Nanobody design against a Campylobacterota YdhG-like domain-containing protein

The nanobody covers a largely helical surface near the N-terminus of a YdhG-like domain-containing protein from Campylobacterota, along with a short loop and part of a strand. The patch mixes hydrophobic side chains with charged and polar ones. Nothing here comes from an assay: the structures are predicted, and a computed score for each interface decides the outcome.

Target sequence: MQFDKDMNSNQAELFLEVRDFIILQIEKQGLHVKEKFSENITSYFSEEYQSGFCYLITKDDYVHIGWFRGAKFYDKIDLLFGKGKTIRGQKVTILDEIQKEAISFYIKQTEILLIENDKIQKTKQLLKGK

Starting nanobody: QVQLVESGGGLVQAGDSLRLACAASGITGSIFIMGWFRQAPGKEREYIARILLGPGRTYYADSVKGRYTISRDNAKNTAYLQMNSLKPEDTANYYCAARTYSRLGNTVTVYDYWGQGTQVTVSS

Predicted complex (target, then binder):
């Protein structure tokens, strides 16, 4: 599992700091966090929305946060990178107050998008059931 | 569960060297950091050095940088502290520490384990 590689990396301590902060911020929104381990990433999901916030992976000298819906964020802090259709990255070399504020903001933006998506899916299910 | 046993302490003269060892036993496969701390009489416990067991990267407190070297032997689950150019100020009880984790469902818990200590006394 990728998590075991992260714990054997130079960034294991920072990884745990970022992980704990992400879980704390999602729980502050009143959500129950599910952590999912895979061969390639460790991911953080809301049980309520059945949908993910982000994933973590260590790099040589930083922790990478992948925001699943990052392409739709209003990124006023300008910390996100990437060109994909949906996912944006955040590079964390130290978990300072700027990074903490950014993570909190992106979690709130994700929740807004999850609420809107949940409303759309419930409408589609009602139309199918008829 | 992890047990840590330190060895290699003793009485030496200023300028001498000592090598401490910390042997880990029990469920050791999840240990990812080992380190050394010390406590002189009447003082608070002081961080000395740590090593990330996977990559072998080391970190040192400024008070010992250049005089102490931490290393590991992963096959033996053992960390070593080489102490050179010892000073009377280095007199302390030296403790080994290890950090481990367990993964249970969607929860990861980190645990710290400590050895009982080994005394190092440096006379002038």
């Amino acid at each position: 599992m990728q998590f075991d590689k992260d714990m054997n990396s130079n960034q294991a301590e920072l990884f745990l700091e970022v992980r704990d902060f992400i879980i704390l911020q999602i729980e502050k929104q009143g959500l129950h966090v599910k952590e999912k381990f895979s061969e390639n990433i460790t991911s953080y999901f809301s049980e309520e929305y059945q949908s993910g916030f982000c994933y973590l992976i260590t790099k040589d000298d930083y922790v990478h946060i992948g925001w699943f819906r990052g392409a739709k964020f209003y990124d006023k802090i300008d910390l996100l990178f990437g060109k994909g259709k949906t996912i944006r990255g955040q590079k964390v070399t130290i978990l300072d107050e700027i990074q903490k504020e950014a993570i909190s903001f992106y979690i709130k933006q994700t929740e807004i998008l999850l609420i809107e998506n949940d409303k759309i899916q419930k409408t589609k299910q009602l139309l199918k059931g008829k | 569960q992890v047990q840590l046993v330190e060895s290699g302490g003793g009485l030496v003269q200023a300028g001498d060297s000592l090598r401490l060892a910390c042997a880990a036993s029990g469920i050791t496969g999840s240990i990812f950091i080992m380190g050394w701390f010390r406590q002189a009489p009447g003082k608070e416990r002081e961080y000395i050095a740590r090593i990330l067991l996977g990559p072998g990267r080391t970190y040192y407190a400024d008070s010992v940088k250049g005089r102490y070297t931490i290393s590991r032997d992963n096959a033996k689950n053992t960390a070593y502290l080489q102490m050179n150019s010892l000073k009377p100020e280095d007199t302390a009880n030296y403790y080994c520490a290890a950090r481990t984790y367990s993964r249970l469902g969607n929860t990861v818990t980190v645990y710290d384990y400590w050895g009982q200590g080994t005394q190092v006394t440096v006379s002038s």

Residues are numbered sequentially along each chain, not by an antibody scheme. In the starting model, CDR1 lays F32 against target M7, A12 and L16, and I33 against target E13. In CDR2, R50 forms a salt bridge with that glutamate, while L52, P55 and R57 gather around target N10. CDR3 reaches target F3, D4, M7, L16, R19, K34 and F37.

Trial 1 makes the CDR3 mutation R103I, which is predicted to improve binding. The arginine forms a salt bridge with target D4 and rests against target F37. Isoleucine gives up the salt bridge, keeps F37 and adds target F3, while binder N106 loses its contact with target K34. A branched hydrocarbon probably suits the two aromatic rings well enough to outweigh the lost charge pair. R103I is carried forward.

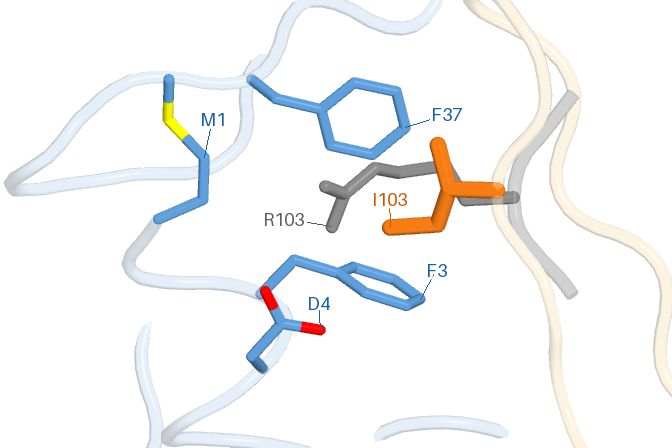
R103I beside target F3, D4 and F37, with the old side chain in gray, the new one in orange and target residues in blue. In every panel, a dashed line is a polar contact in that particular model; a bond that most other predictions lack is treated as absent in the text.

With F32T in CDR1, trial 2 has a far lower predicted affinity than the best design so far. The phenylalanine spans target M7, A12 and L16, a nonpolar helical surface, whereas the threonine variant cannot be placed on the target with confidence. A short, partly polar side chain is probably unable to cover the same area. F32 stays.

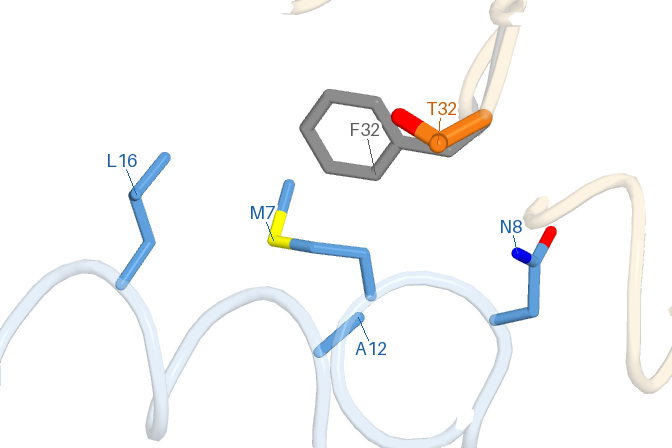
F32T with target M7, A12 and L16.

Trial 3, L52R in CDR2, is expected to hurt binding badly. In the best design so far, the leucine lies against target N10 and E13; with arginine, no reliable binding arrangement emerges. A positive charge near E13 might look attractive, but binder R50 already pairs with it, and a second long cation may crowd or repel that partner. The mutation is dropped.

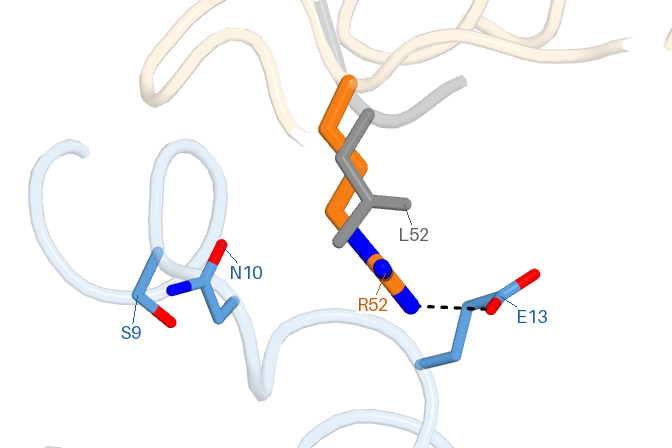
L52R near target S9, N10 and E13.

G105P, in CDR3, makes trial 4 far inferior by the score. The glycine only grazes target F37, and the proline variant's position on the target is uncertain. So faint a contact does not explain the loss. Glycine can adopt backbone angles that proline cannot, so the mutation may distort the loop that carries binder I103 and V108. G105 is retained.

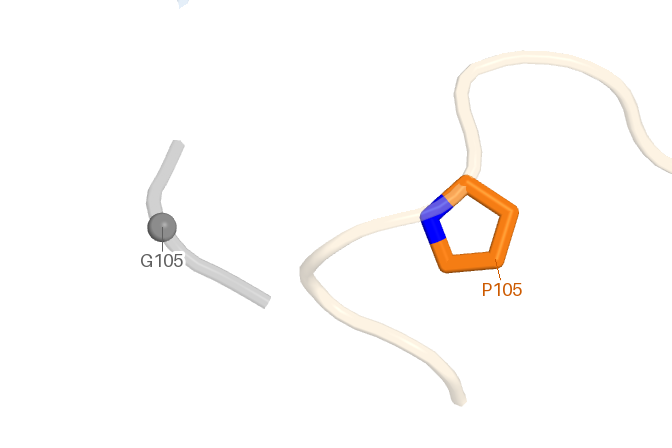
G105P, with the variant laid onto the earlier design's pose.

Trial 5 introduces L52K, which is predicted to impair binding severely. The leucine's contacts with target N10 and E13 give way to a complex too uncertain to interpret. Lysine and arginine fare alike, which suggests that this position suits compact nonpolar packing better than a long, positively charged side chain. L52 remains.

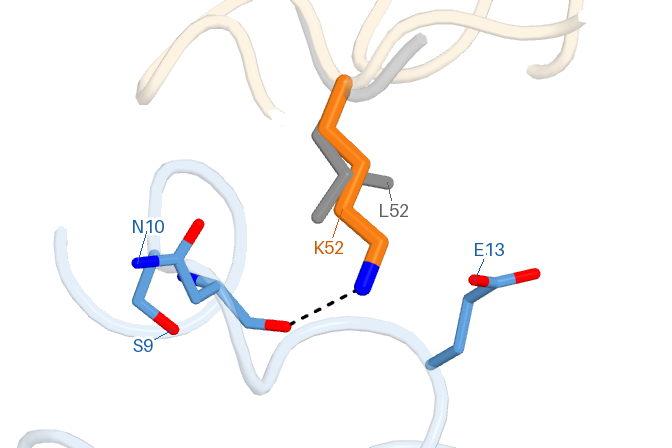
L52K alongside target S9, N10 and E13.

In trial 6, the CDR3 mutation Y101R sharply lowers predicted affinity. Tyrosine does two jobs here, packing against target F3 and M7 and hydrogen bonding to target D4. Arginine could in principle pair with the aspartate, but the variant finds no convincing fit. Its charged end is probably a poor substitute for a ring beside two hydrophobic residues, and Y101 is kept.

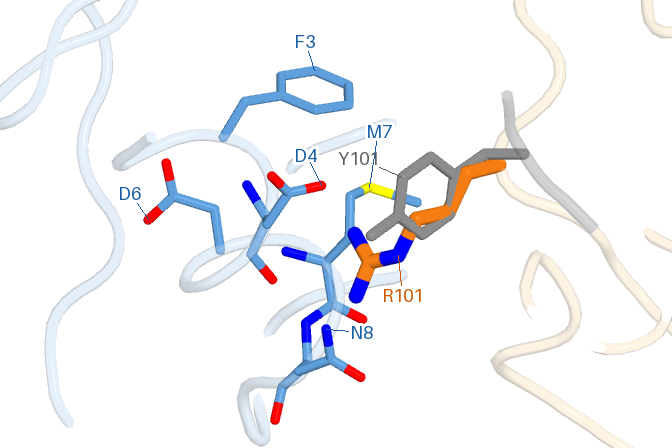
Y101R, superimposed on the earlier design's pose, with target F3, D4 and M7.

Trial 7 brings P55T into CDR2 and is superior by the score. Proline sits against S9 and N10 in the target's loop. Threonine preserves both contacts and adds a hydrogen bond to N10. That bond is a plausible source of the gain on this polar stretch, although releasing proline's backbone constraint may contribute. The best design so far now carries R103I and P55T.

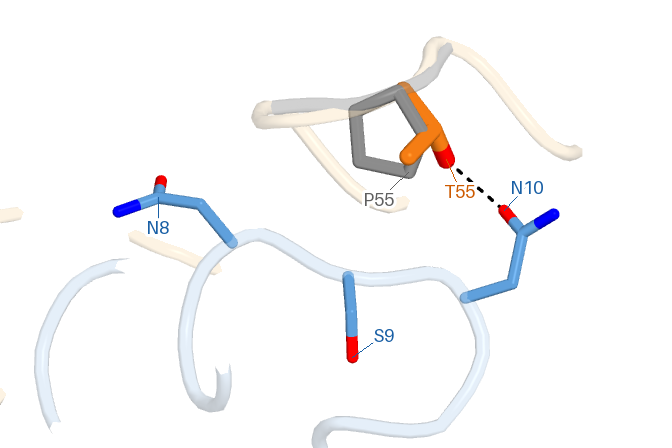
P55T next to target N8, S9 and N10.

V108I, the CDR3 mutation in trial 8, is predicted to impair binding. Valine nestles among target F3, R19 and F37. Isoleucine touches these too and also reaches target E35, so lost contacts do not explain the result. The extra carbon may strain an already snug fit or bring nonpolar bulk too near a carboxylate. Valine stays.

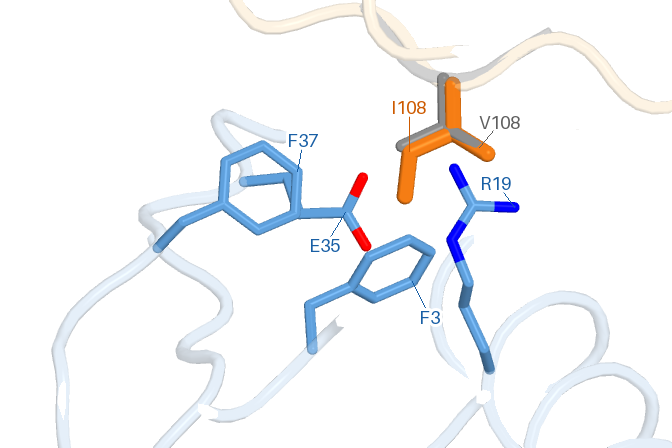
V108I among target F3, R19, E35 and F37.

Trial 9 tests G105D, and predicted affinity is lower. Where glycine brushes target F37, aspartate makes no consistent contact with the target. The penalty is milder than with proline, but both results fit the idea that CDR3 benefits from glycine's small size or flexibility here. The mutation is not adopted.

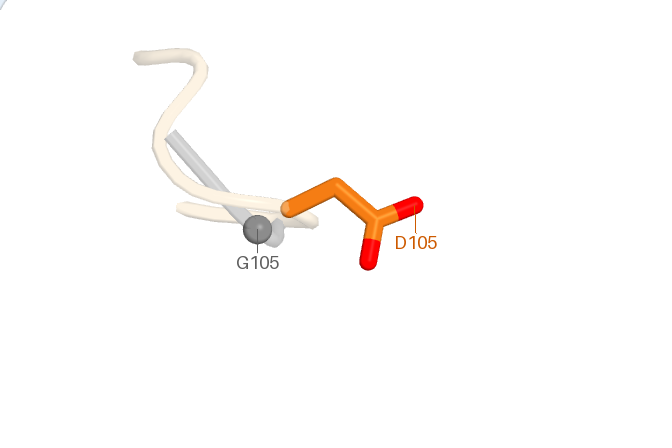
G105D in the binder's CDR3, with no target residue close enough to be drawn.

Y101V leaves trial 10 inferior by the score. Valine still meets target F3 and M7 but lacks tyrosine's hydrogen bond to target D4. Retained hydrophobic packing may be why it costs less than arginine, while the missing bond and smaller surface could account for the shortfall. Tyrosine keeps its place.

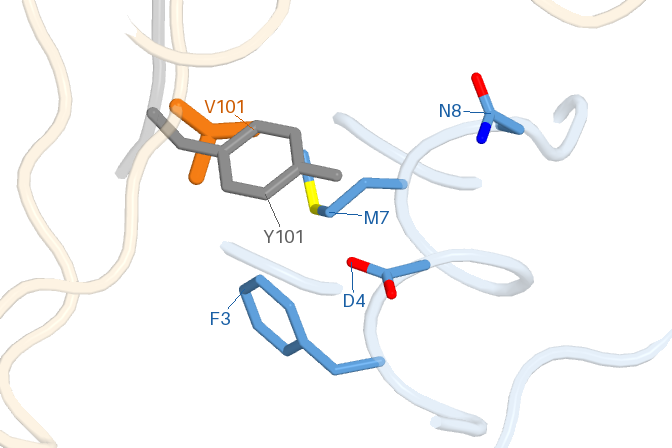
Y101V with target F3, D4 and M7.

Trial 11 combines G54R in CDR2 with R99I in CDR3, a pair expected to hurt binding greatly. Beforehand, G54 only skims target N8, and R99 only skims target L16; afterwards, the complex cannot be modelled with confidence. Those marginal contacts offer little explanation. Either mutation could disturb the shape of its loop, but their effects cannot be separated, and neither is kept.

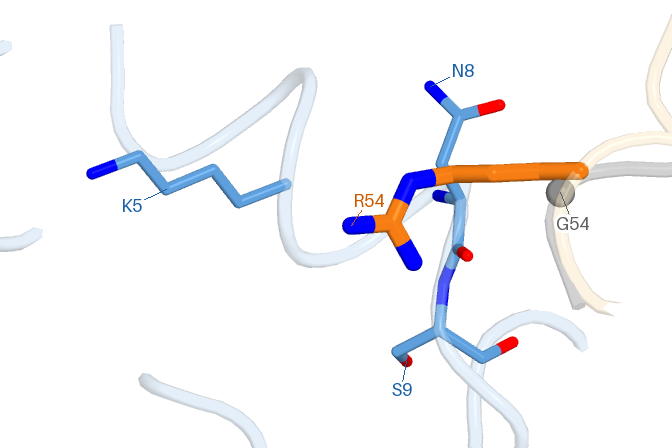
G54R, overlaid on the earlier design's pose, near target K5, N8 and S9.

Predicted affinity is far lower in trial 12, which pairs R50Y with V108Q. R50 lies against target E13 and forms a salt bridge with it, while V108 contacts target F3, R19 and F37. The variant has no dependable placement. One mutation removes a complementary charge and the other puts a polar amide beside aromatic rings, so either or both could be responsible. Both are discarded.

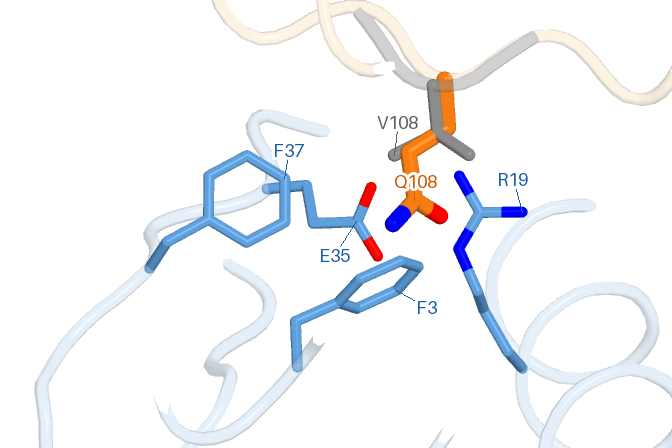
V108Q, laid onto the earlier design's pose, with target F3, R19, E35 and F37.

Trial 13 makes G54N and N106T together and is far inferior by the score. In the best design so far, G54 has only a glancing contact with target N8, as N106 in CDR3 does with target E35 and F37. The variant's binding geometry is unresolved. Altered loop conformation seems a likelier cause than lost contacts, though neither mutation can be singled out. The pair is set aside.

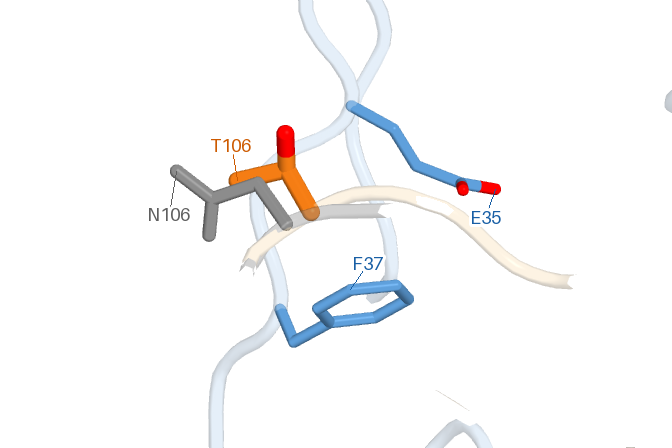
N106T beside target E35 and F37.

In trial 14, G54S with Y101F is predicted to impair binding heavily. Phenylalanine lacks the hydroxyl available to tyrosine for bonding with target D4, and serine adds a side chain near target N8. No trustworthy complex remains to show whether the ring still meets target F3 and M7. Every pair that replaces G54 fares very poorly, hinting that the glycine matters, but no variant tests it alone. Neither mutation goes forward.

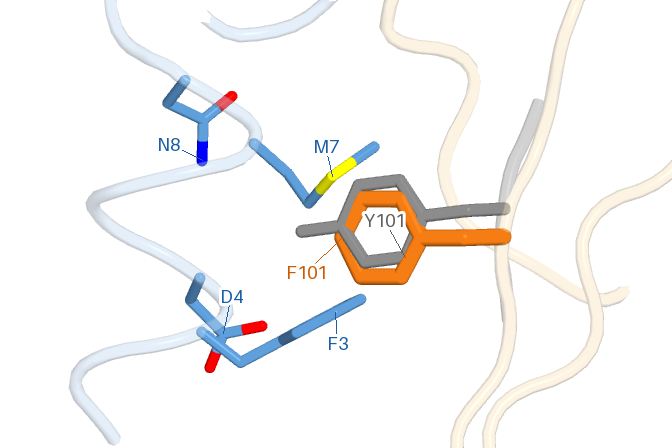
Y101F near target F3, D4 and M7.

Trial 15 joins V110I and Y111T in CDR3, and together they are expected to help binding. Position 110 rests against target L16 as either valine or isoleucine, while position 111 has no lasting target contact before or after. Isoleucine may fill the space beside the leucine more fully, or threonine may influence the loop indirectly. The contacts do not settle which, and both mutations are kept.

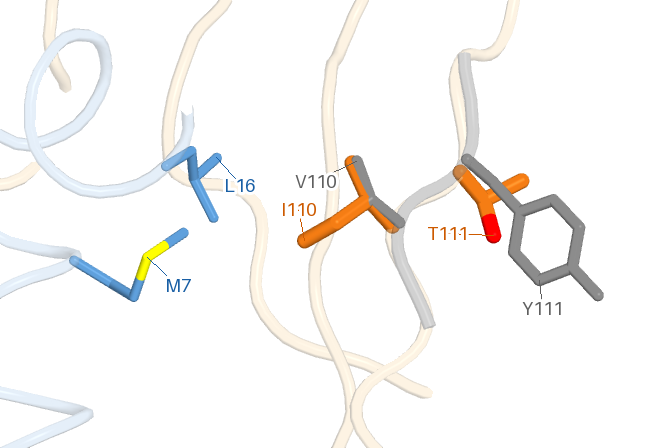
V110I and Y111T with target M7 and L16.

The best design overall carries R103I, P55T, V110I and Y111T. It is far superior to the starting nanobody by the score, and its interface is predicted with confidence.

Final nanobody: QVQLVESGGGLVQAGDSLRLACAASGITGSIFIMGWFRQAPGKEREYIARILLGTGRTYYADSVKGRYTISRDNAKNTAYLQMNSLKPEDTANYYCAARTYSILGNTVTITDYWGQGTQVTVSS

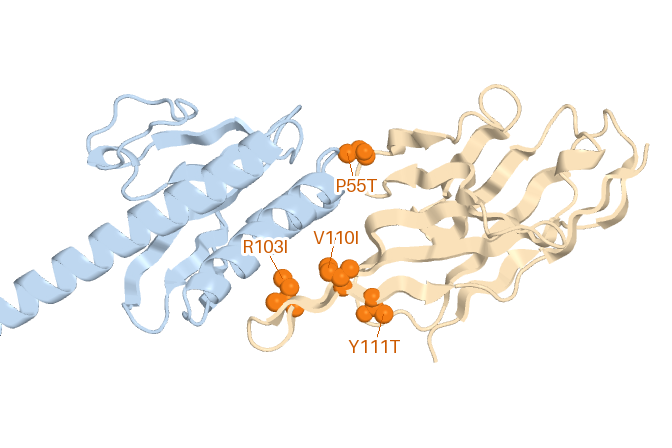
The whole final complex, with the target in pale blue, the binder in pale orange and the side chains that differ from the start as orange spheres.

Against this target, the predictions favor hydrophobic cover over target F3, M7, L16 and F37, with polar partners close by. On the binder, that means a large nonpolar ring at 32, isoleucine over arginine at 103, compact valine at 108 and an aliphatic side chain at 110, where isoleucine is supported only together with T111. Tyrosine at 101 is preferred, supplying both packing and a hydrogen bond to target D4. Around target S9, N10 and E13, the favored design has leucine at 52, hydrogen-bonding threonine at 55 and a salt bridge from R50, which is never changed alone. Binder I33 and R57 also make contact there but are untested.

The predictions argue against positive charge at binder position 52 or 101, a small polar residue at 32 and extra bulk at 108. They also favor keeping glycine at 105 and, less certainly, at 54, even though both make little contact with the target.